# Editing an antibody Fv against the phosphocarrier protein HPr

The target is HPr from Spirochaetaceae, a small phosphocarrier protein.

Target sequence: MIEETVQVVTEEGLHTRPANQFVKLAKGFDSLITITKGEKTATGTSLLKIMKLGVVQGDTVTLAVNGEDEQQAMEAVRALLLGTGQGGEGTMGETS

Starting Fv: VH: QVQLVQSGAEVKKPGASVKVSCKAFGYTFTSKKTHWVRQAPGQGLEWVGWINLEDGDTNYAQKFQGRVTMTRDTSISTAYMELSRLRSDDTAVYYCARPDFSDIGRIIWGQGTMVTVSS VL: DIQMTQSPSSVSASVGDRVTIACRASESVGKRLNWYQQRPGKAPQLLIYAADNLGSGVPSRFSGSGSGTDFTLTINSLQPEDFATYYCQQKGGFPMTFGGGTKLEIK

Predicted complex (target, then binder):
């Protein structure tokens, strides 16, 4: 299991579009992924729970990842929150 | 320890459907994927898809789109795979598999279910 | 689909030999590659995960290496119980795909 504290850099925080991207990304891994803000924790595969965290730009969140692909999963979700995993521009990209 | 127990062997005719079950024992969480993998006699492994037992979300290999349906019943810790419009080349052992979160270097496999499609 | 080309398709070796098995992906999969051992009549068992990590209870004579498209499984002192078929699996692209397998026969 890996646990990291990340300050969210993306301008939209984890609103609908970034939250949906986070969920799609998390579903590509076999690891359990959780994100915590304060006392609230969400599984990385639940769009509703992630949006209920109310994560905005500048918030500090804790990522916890456990599984065989935990290193790759942590790298991917960290990059998303730091704004380095989305291609760097625009509010929307087609993802599959 | 977590164990996956699959339903018994099936013999089917072309055009029929088969539904294979995979029941988890000793499992303490349900937020994980159950993968389905098949192996034709004397052949290699082929990934069919996964189902997330928590929310029922699924993802199927393109080859099986429109013929495979994966479902689950969380009240009895069971995943299902149904394959329709069976052909003779669907004859295979069908495995379910799940990651073991108490031991990340381990994947738990069911014993396999032989599905034979013949006229 | 990402094609996984596994070589050799079979190998015959003696106890104590060093054996290497190659797996090549048609596109980069990073380190998202597993190796499995399958004995006759049994389900596959995880041997190596994330390219170079030993599975649970796997002897240290097994090792994995590689990243991107080229991967290697090495057995450094072949034992009689290593008679099996070995598969690589990529998890970096969709759908997940397996190599064609390498059958290891002990002389």
């Amino acid at each position: 299991m890996i646990e990291e504290t990340v300050q969210v850099v993306t301008e939209e925080g984890l609103h609908t579009r970034p939250a949906n991207q986070f969920v799609k990304l998390a579903k590509g891994f076999d690891s359990l992924i959780t994100i915590t803000k304060g006392e609230k924790t969400a599984t990385g595969t639940s769009l509703l729970k992630i949006m209920k965290l109310g994560v905005v730009q500048g918030d500090t969140v804790t990522l916890a990842v456990n599984g065989e692909d935990e290193q790759q999963a942590m790298e991917a979700v960290r990059a998303l929150l730091l704004g380095t995993g989305q291609g760097g521009e625009g509010t929307m990209g087609e993802t599959s | 320890q977590v164990q996956l127990v699959q339903s018994g062997a099936e013999v089917k005719k072309p055009g029929a459907s088969v539904k294979v079950s995979c029941k988890a024992f000793g499992y303490t969480f349900t937020s994980k994927k159950t993968h389905w993998v098949r192996q034709a006699p004397g052949q290699g492994l082929e990934w069919v898809g996964w189902i997330n037992l928590e929310d029922g979300d699924t993802n199927y290999a393109q080859k099986f789109q429109g013929r495979v349906t994966m479902t689950r019943d969380t009240s009895i810790s069971t995943a299902y795979m149904e394959l329709s419009r069976l052909r003779s080349d669907d004859t295979a052992v069908y495995y379910c598999a799940r990651p073991d979160f108490s031991d990340i270097g381990r994947i738990i496999w069911g014993q396999g279910t032989m599905v034979t499609v013949s006229s | 689909d990402i094609q996984m080309t596994q070589s050799p398709s079979s190998v015959s070796a003696s106890v104590g030999d060093r054996v290497t098995i190659a797996c090549r992906a048609s596109e980069s999969v990073g380190k998202r590659l597993n190796w499995y051992q399958q004995r006759p009549g049994k389900a596959p068992q995880l041997l190596i995960y994330a390219a170079d990590n030993l599975g649970s209870g796997v002897p240290s004579r097994f090792s994995g290496s590689g990243s991107g498209t080229d991967f290697t499984l090495t057995i450094n002192s072949l034992q009689p119980e290593d008679f099996a078929t070995y598969y690589c699996q990529q998890k970096g692209g969709f759908p997940m795909t397996f190599g064609g397998g390498t059958k290891l026969e002990i002389k």

The site centres on two target stretches, Lys27 to Leu32 and Asn66 to Gln72. Numbering is sequential along each chain, with binder residues marked VH or VL. Every structure and binding outcome here is computed rather than measured.

Each mutant is compared with the working design, the best so far, which changes only when an edit is kept.

## VL Tyr49 to Asn

VL Tyr49, a framework residue, rests against target Glu68. Does the Asn mutant gain or lose affinity?

Prediction: It loses affinity. No reliable binding pose emerges. The smaller amide probably cannot replace the broad surface that the ring offers Glu68.

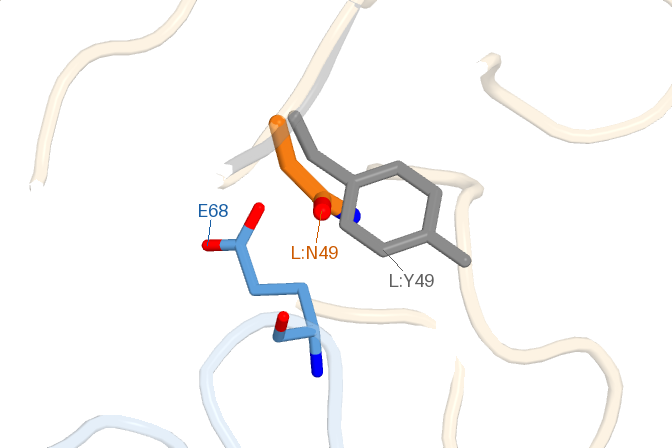
VL Tyr49 to Asn, overlaid on the earlier pose, with the old side chain gray, the new one orange and target Glu68 blue. Throughout, dashed lines are the polar contacts of just the one model drawn; the text goes by what most predictions agree on, which may be fewer bonds.

## VL Arg32 to Thr

In CDR-L1, VL Arg32 hydrogen-bonds to the target's Gly28 backbone, lies against Phe29 and Gln72, and forms a salt bridge with Asp69. Would Thr be a step backward?

Prediction: Yes, binding worsens. The complex becomes uncertain, plausibly because Thr lacks both the reach and the charge to span these partners.

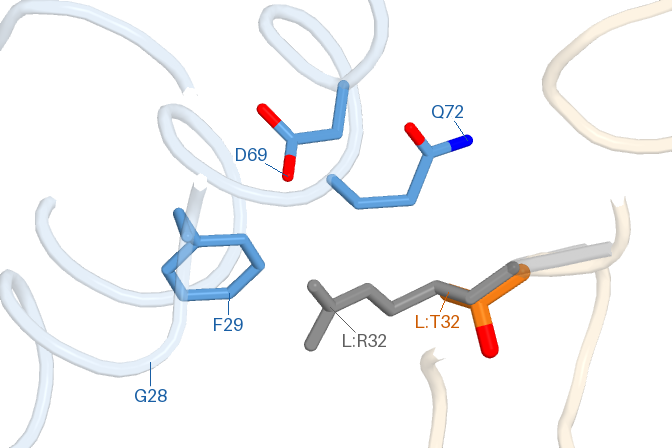
VL Arg32 to Thr, overlaid on the earlier pose, with target Gly28, Phe29, Asp69 and Gln72.

## VH Ile104 to Asn

VH Ile104 in CDR-H3 sits against target Gly67. Does Asn improve binding, or is it a liability?

Prediction: It's a liability. The Fv cannot be placed with confidence. Glycine leaves its backbone accessible, and a nonpolar side chain may cover it better than an amide that needs hydrogen-bond partners.

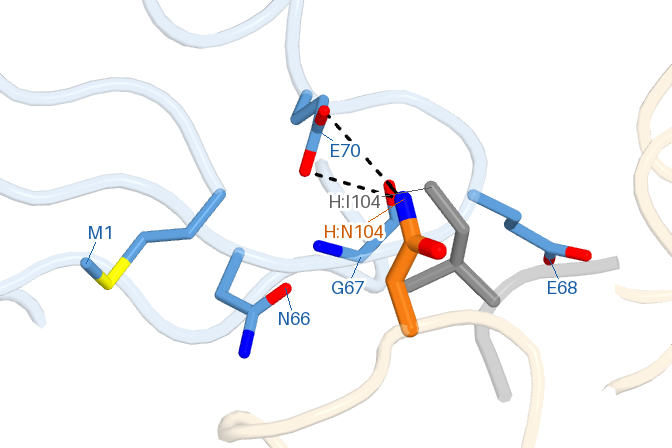
VH Ile104 to Asn, with target Asn66, Gly67 and Glu68.

## VH Ile104 to Arg

VH Ile104's partner, target Gly67, adjoins several acidic residues. Does the Arg mutant gain or lose affinity?

Prediction: It loses affinity. No dependable pose results. Since Asn also fares poorly, compact nonpolar packing seems to matter more here than complementary charge.

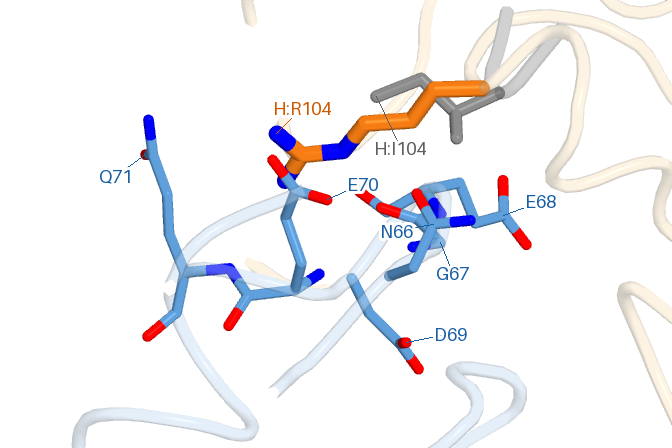
VH Ile104 to Arg, overlaid on the earlier pose, with target Asn66 through Gln71.

## VL Asn34 to Thr

VL Asn34 in CDR-L1 hydrogen-bonds to target Glu68. Would Thr set this binder back?

Prediction: Yes, binding worsens. The binding geometry is left unresolved. Thr can donate a hydrogen bond, but its hydroxyl may fall short of the carboxylate.

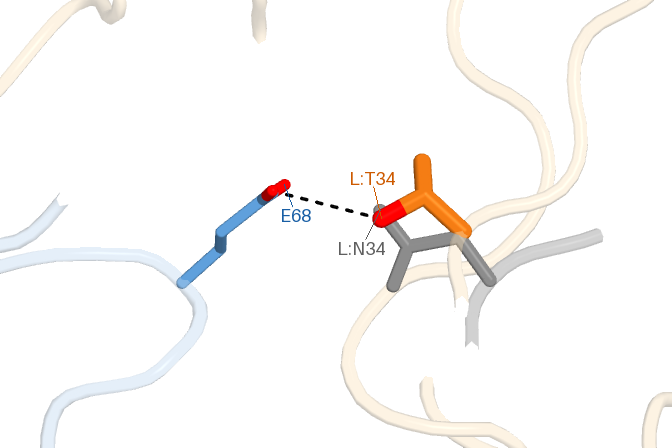
VL Asn34 to Thr, with target Glu68.

## VL Asn34 to Ser

Ser replaces the same VL Asn34 amide, partner to target Glu68, with a small, unbranched side chain. Is it an improvement or a liability?

Prediction: It's a liability. Again there is no trustworthy pose. Both hydroxyl residues lose ground, suggesting that the amide's reach matters more than Thr's branching.

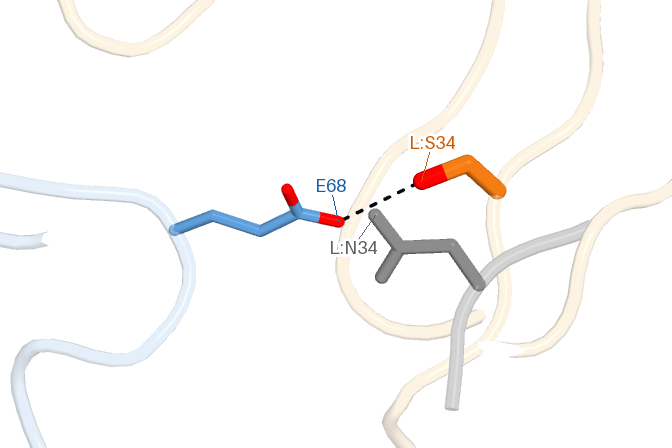
VL Asn34 to Ser, with target Glu68.

## VH Phe101 to Pro

VH Phe101 in CDR-H3 contacts target Asp30, Ser31, Leu32 and Gly67, while its backbone hydrogen-bonds to Asn66. Does the Pro mutant gain or lose affinity?

Prediction: It loses affinity. No convincing complex forms. Pro removes the aromatic ring and the backbone NH and constrains the loop, any of which could contribute.

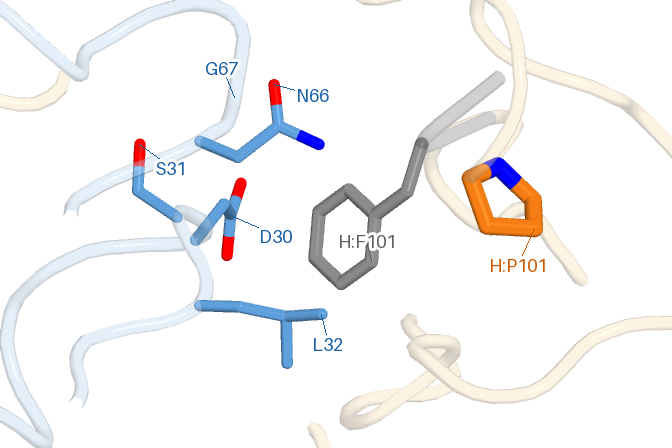
VH Phe101 to Pro, overlaid on the earlier pose, with target Ser31, Leu32 and Asn66.

## VH Asn52 to Asp

VH Asn52 in CDR-H2 only grazes target Thr45. Would Asp be a step backward?

Prediction: No, a large step forward, and the edit is kept. VH Asp52 forms a salt bridge with target Lys27, and VH Asp55 gains one too. With VH Asp57 already paired to that lysine, the added charge probably completes an acidic cradle with little change in size.

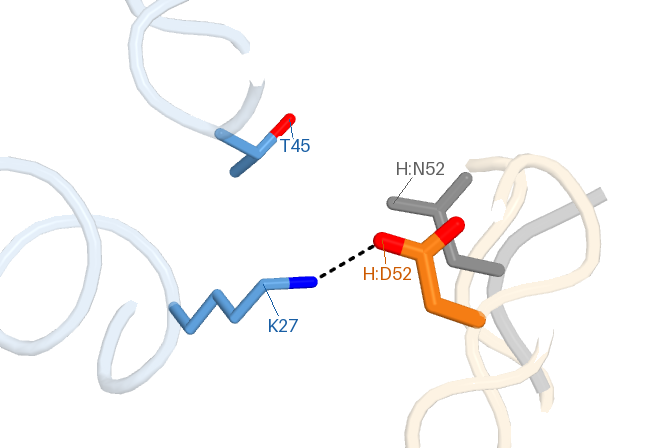
VH Asn52 to Asp, with target Lys27 and Thr45.

## VL Phe94 to Trp

VL Phe94 in CDR-L3 has no consistent target contact in the working design. Does Trp improve binding, or is it a liability?

Prediction: Neither; it's about neutral, so Phe stays. Trp meets target Gly28, and VH Ile104 picks up target Asn66, but this extra packing brings no clear benefit.

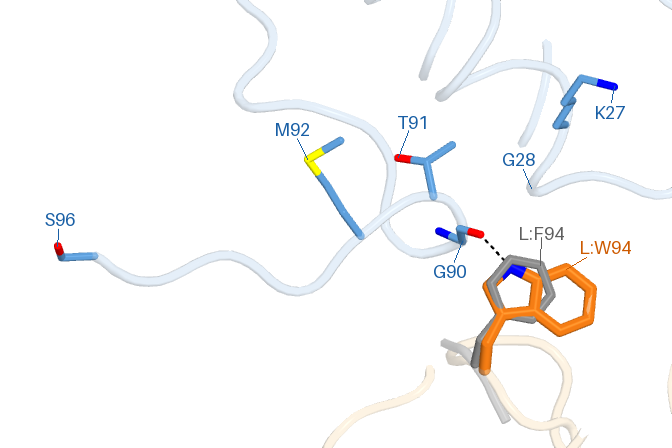
VL Phe94 to Trp, with target Lys27, Gly28 and Met92.

## VL Met96 to Arg

VL Met96 in CDR-L3 just brushes target Gly28. Does the Arg mutant gain or lose affinity?

Prediction: It gains affinity, and the edit joins the working design. Arg hydrogen-bonds to the Gly28 backbone, likely turning a marginal contact into a directional one. Its charge may also suit nearby target Asp30.

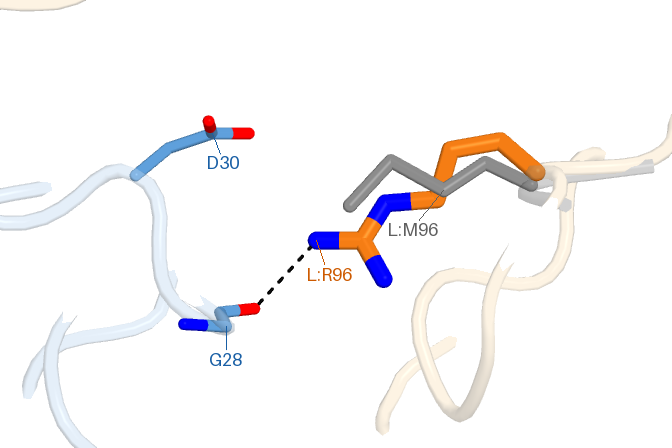
VL Met96 to Arg, with target Gly28 and Asp30.

## VH Asp52 to Lys

VH Asp52 forms a salt bridge with target Lys27. Would Lys be a step backward?

Prediction: Yes, binding worsens sharply. The Fv has no well-defined placement. A positive charge here presumably repels Lys27, consistent with Asp also outperforming neutral Asn.

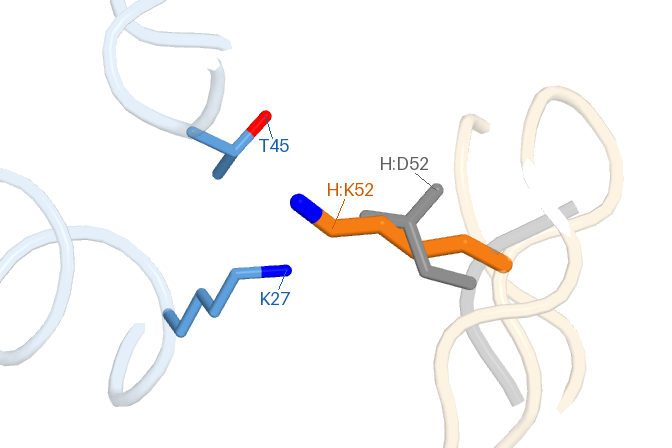
VH Asp52 to Lys, overlaid on the earlier pose, with target Lys27 and Thr45.

## VL Arg32 to Ile

VL Arg32 still engages target Gly28, Phe29, Asp69 and Gln72. Does Ile improve binding, or is it a liability?

Prediction: It's a major liability. Ile retains packing with Phe29 and Gln72 but neither polar bond. VL Arg96 gains a salt bridge to target Asp30, while VH Lys33 loses its own and VH Asp52 loses its bridge to target Lys27. Packing alone appears insufficient.

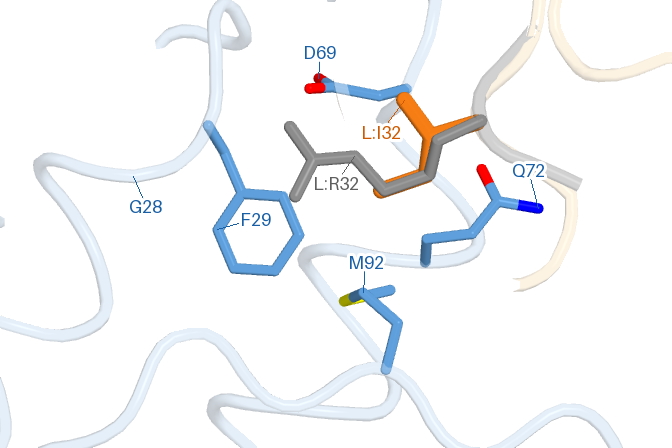
VL Arg32 to Ile, with target Gly28, Phe29, Asp69 and Gln72.

## VL Lys91 to His

VL Lys91 in CDR-L3 forms salt bridges with target Asp30, Glu68 and Asp69, and lies along Glu68. Does the His mutant gain or lose affinity?

Prediction: It loses a great deal. No credible pose is found. Shorter and mostly uncharged at neutral pH, His probably cannot satisfy this acidic cluster.

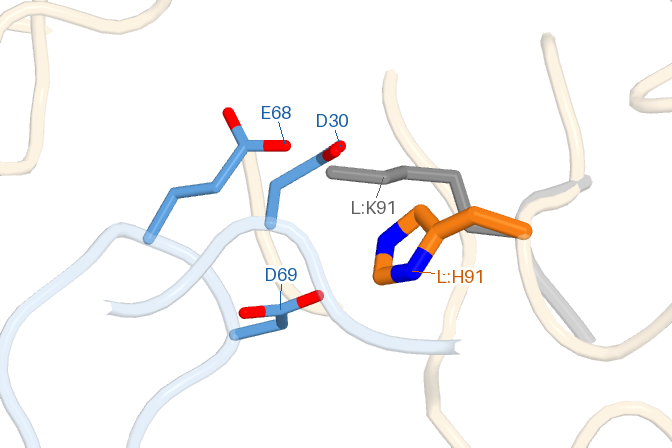
VL Lys91 to His, overlaid on the earlier pose, with target Asp30, Glu68 and Asp69.

## VH Phe101 to Gln

VH Phe101 now rests on target Ser31 and Leu32, its backbone still bonded to Asn66. Would Gln set the binder back?

Prediction: Yes, binding worsens. Gln keeps the backbone bond and adds a side-chain hydrogen bond to Asn66, while VH Pro99 gains contact with target Asp30. These apparently fail to repay the lost aromatic packing.

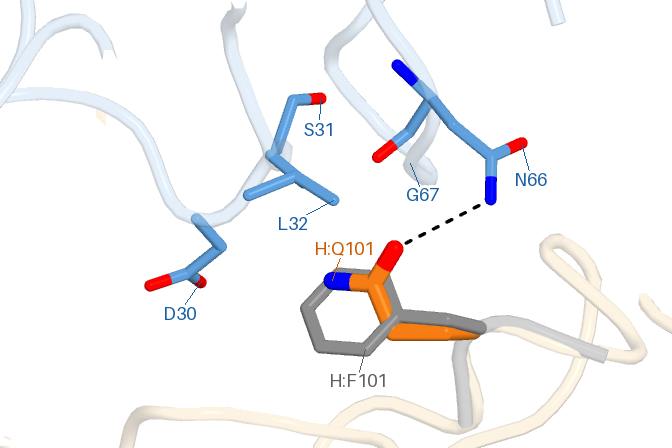
VH Phe101 to Gln, with target Ser31, Leu32 and Asn66.

## VL Arg32 to Phe

VL Arg32 bonds to target Gly28 and Asp69 while touching Phe29 and Gln72. Is Phe an improvement or a liability?

Prediction: It's a serious liability. Only the Gln72 contact remains. Together with Thr and Ile, this suggests that the position needs Arg's combination of length, charge and hydrogen-bond donors.

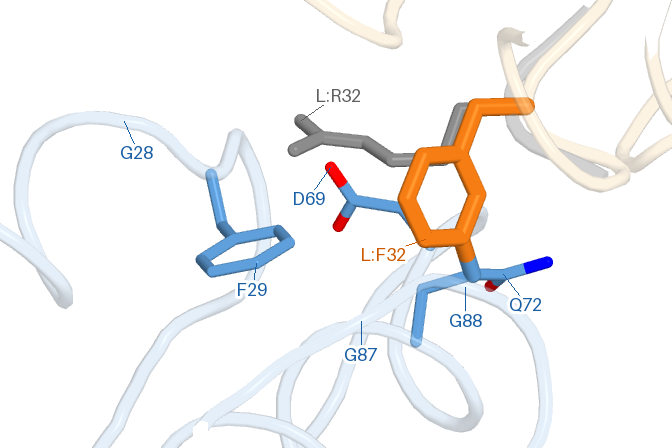
VL Arg32 to Phe, with target Gly28, Phe29, Asp69 and Gln72.

## VH Lys32 to Gly

VH Lys32 in CDR-H1 leans on target Leu32. Does the Gly mutant gain or lose affinity?

Prediction: It gains affinity, and the edit is kept. Gly hardly reaches target Leu32, but VH Ser31 now packs there and VH Glu54 meets target Thr43. VH Lys33 loses its salt bridge to target Asp30. Removing the long side chain may let the loops settle better, though the contacts alone do not establish why.

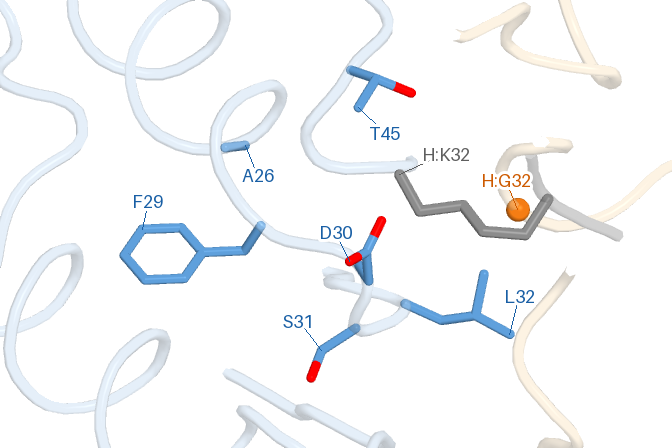
VH Lys32 to Gly, with target Asp30, Ser31 and Leu32.

## The final design

The best design combines VH Asn52 to Asp, VL Met96 to Arg and VH Lys32 to Gly, and is predicted to bind far better than the start.

Final Fv: VH: QVQLVQSGAEVKKPGASVKVSCKAFGYTFTSGKTHWVRQAPGQGLEWVGWIDLEDGDTNYAQKFQGRVTMTRDTSISTAYMELSRLRSDDTAVYYCARPDFSDIGRIIWGQGTMVTVSS VL: DIQMTQSPSSVSASVGDRVTIACRASESVGKRLNWYQQRPGKAPQLLIYAADNLGSGVPSRFSGSGSGTDFTLTINSLQPEDFATYYCQQKGGFPRTFGGGTKLEIK

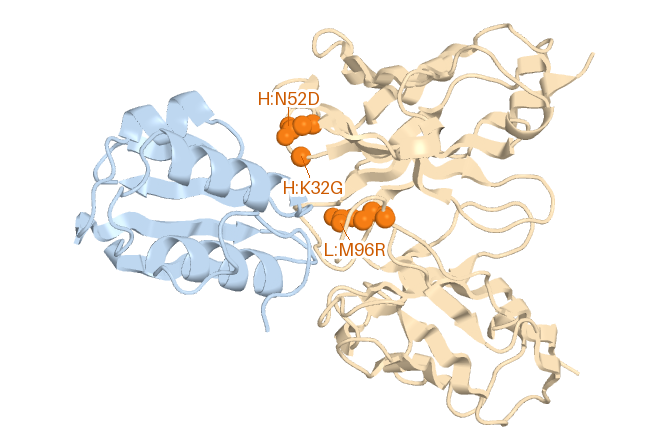
The final complex, with the target pale blue, the binder pale orange and side chains that differ from the start as orange spheres.

## What this target wants

The predictions favor matching charge locally: acidic VH Asp52, Asp55 and Asp57 around target Lys27, and long, basic VL Arg32 and Lys91 facing the target's Asp30, Glu68 and Asp69 cluster. They also favor donors that reach the target backbone from Lys27 to Phe29, supplied by VH Lys33, VL Arg32 and VL Arg96, and the VL Asn34 amide beside target Glu68.

For packing, they prefer aromatic VH Phe101 and VL Tyr49 and nonpolar VH Ile104, with Gly over Lys at VH position 32. They argue against a positive charge at VH position 52, shorter side chains at the key VL polar contacts, and trading established nonpolar packing for polar groups.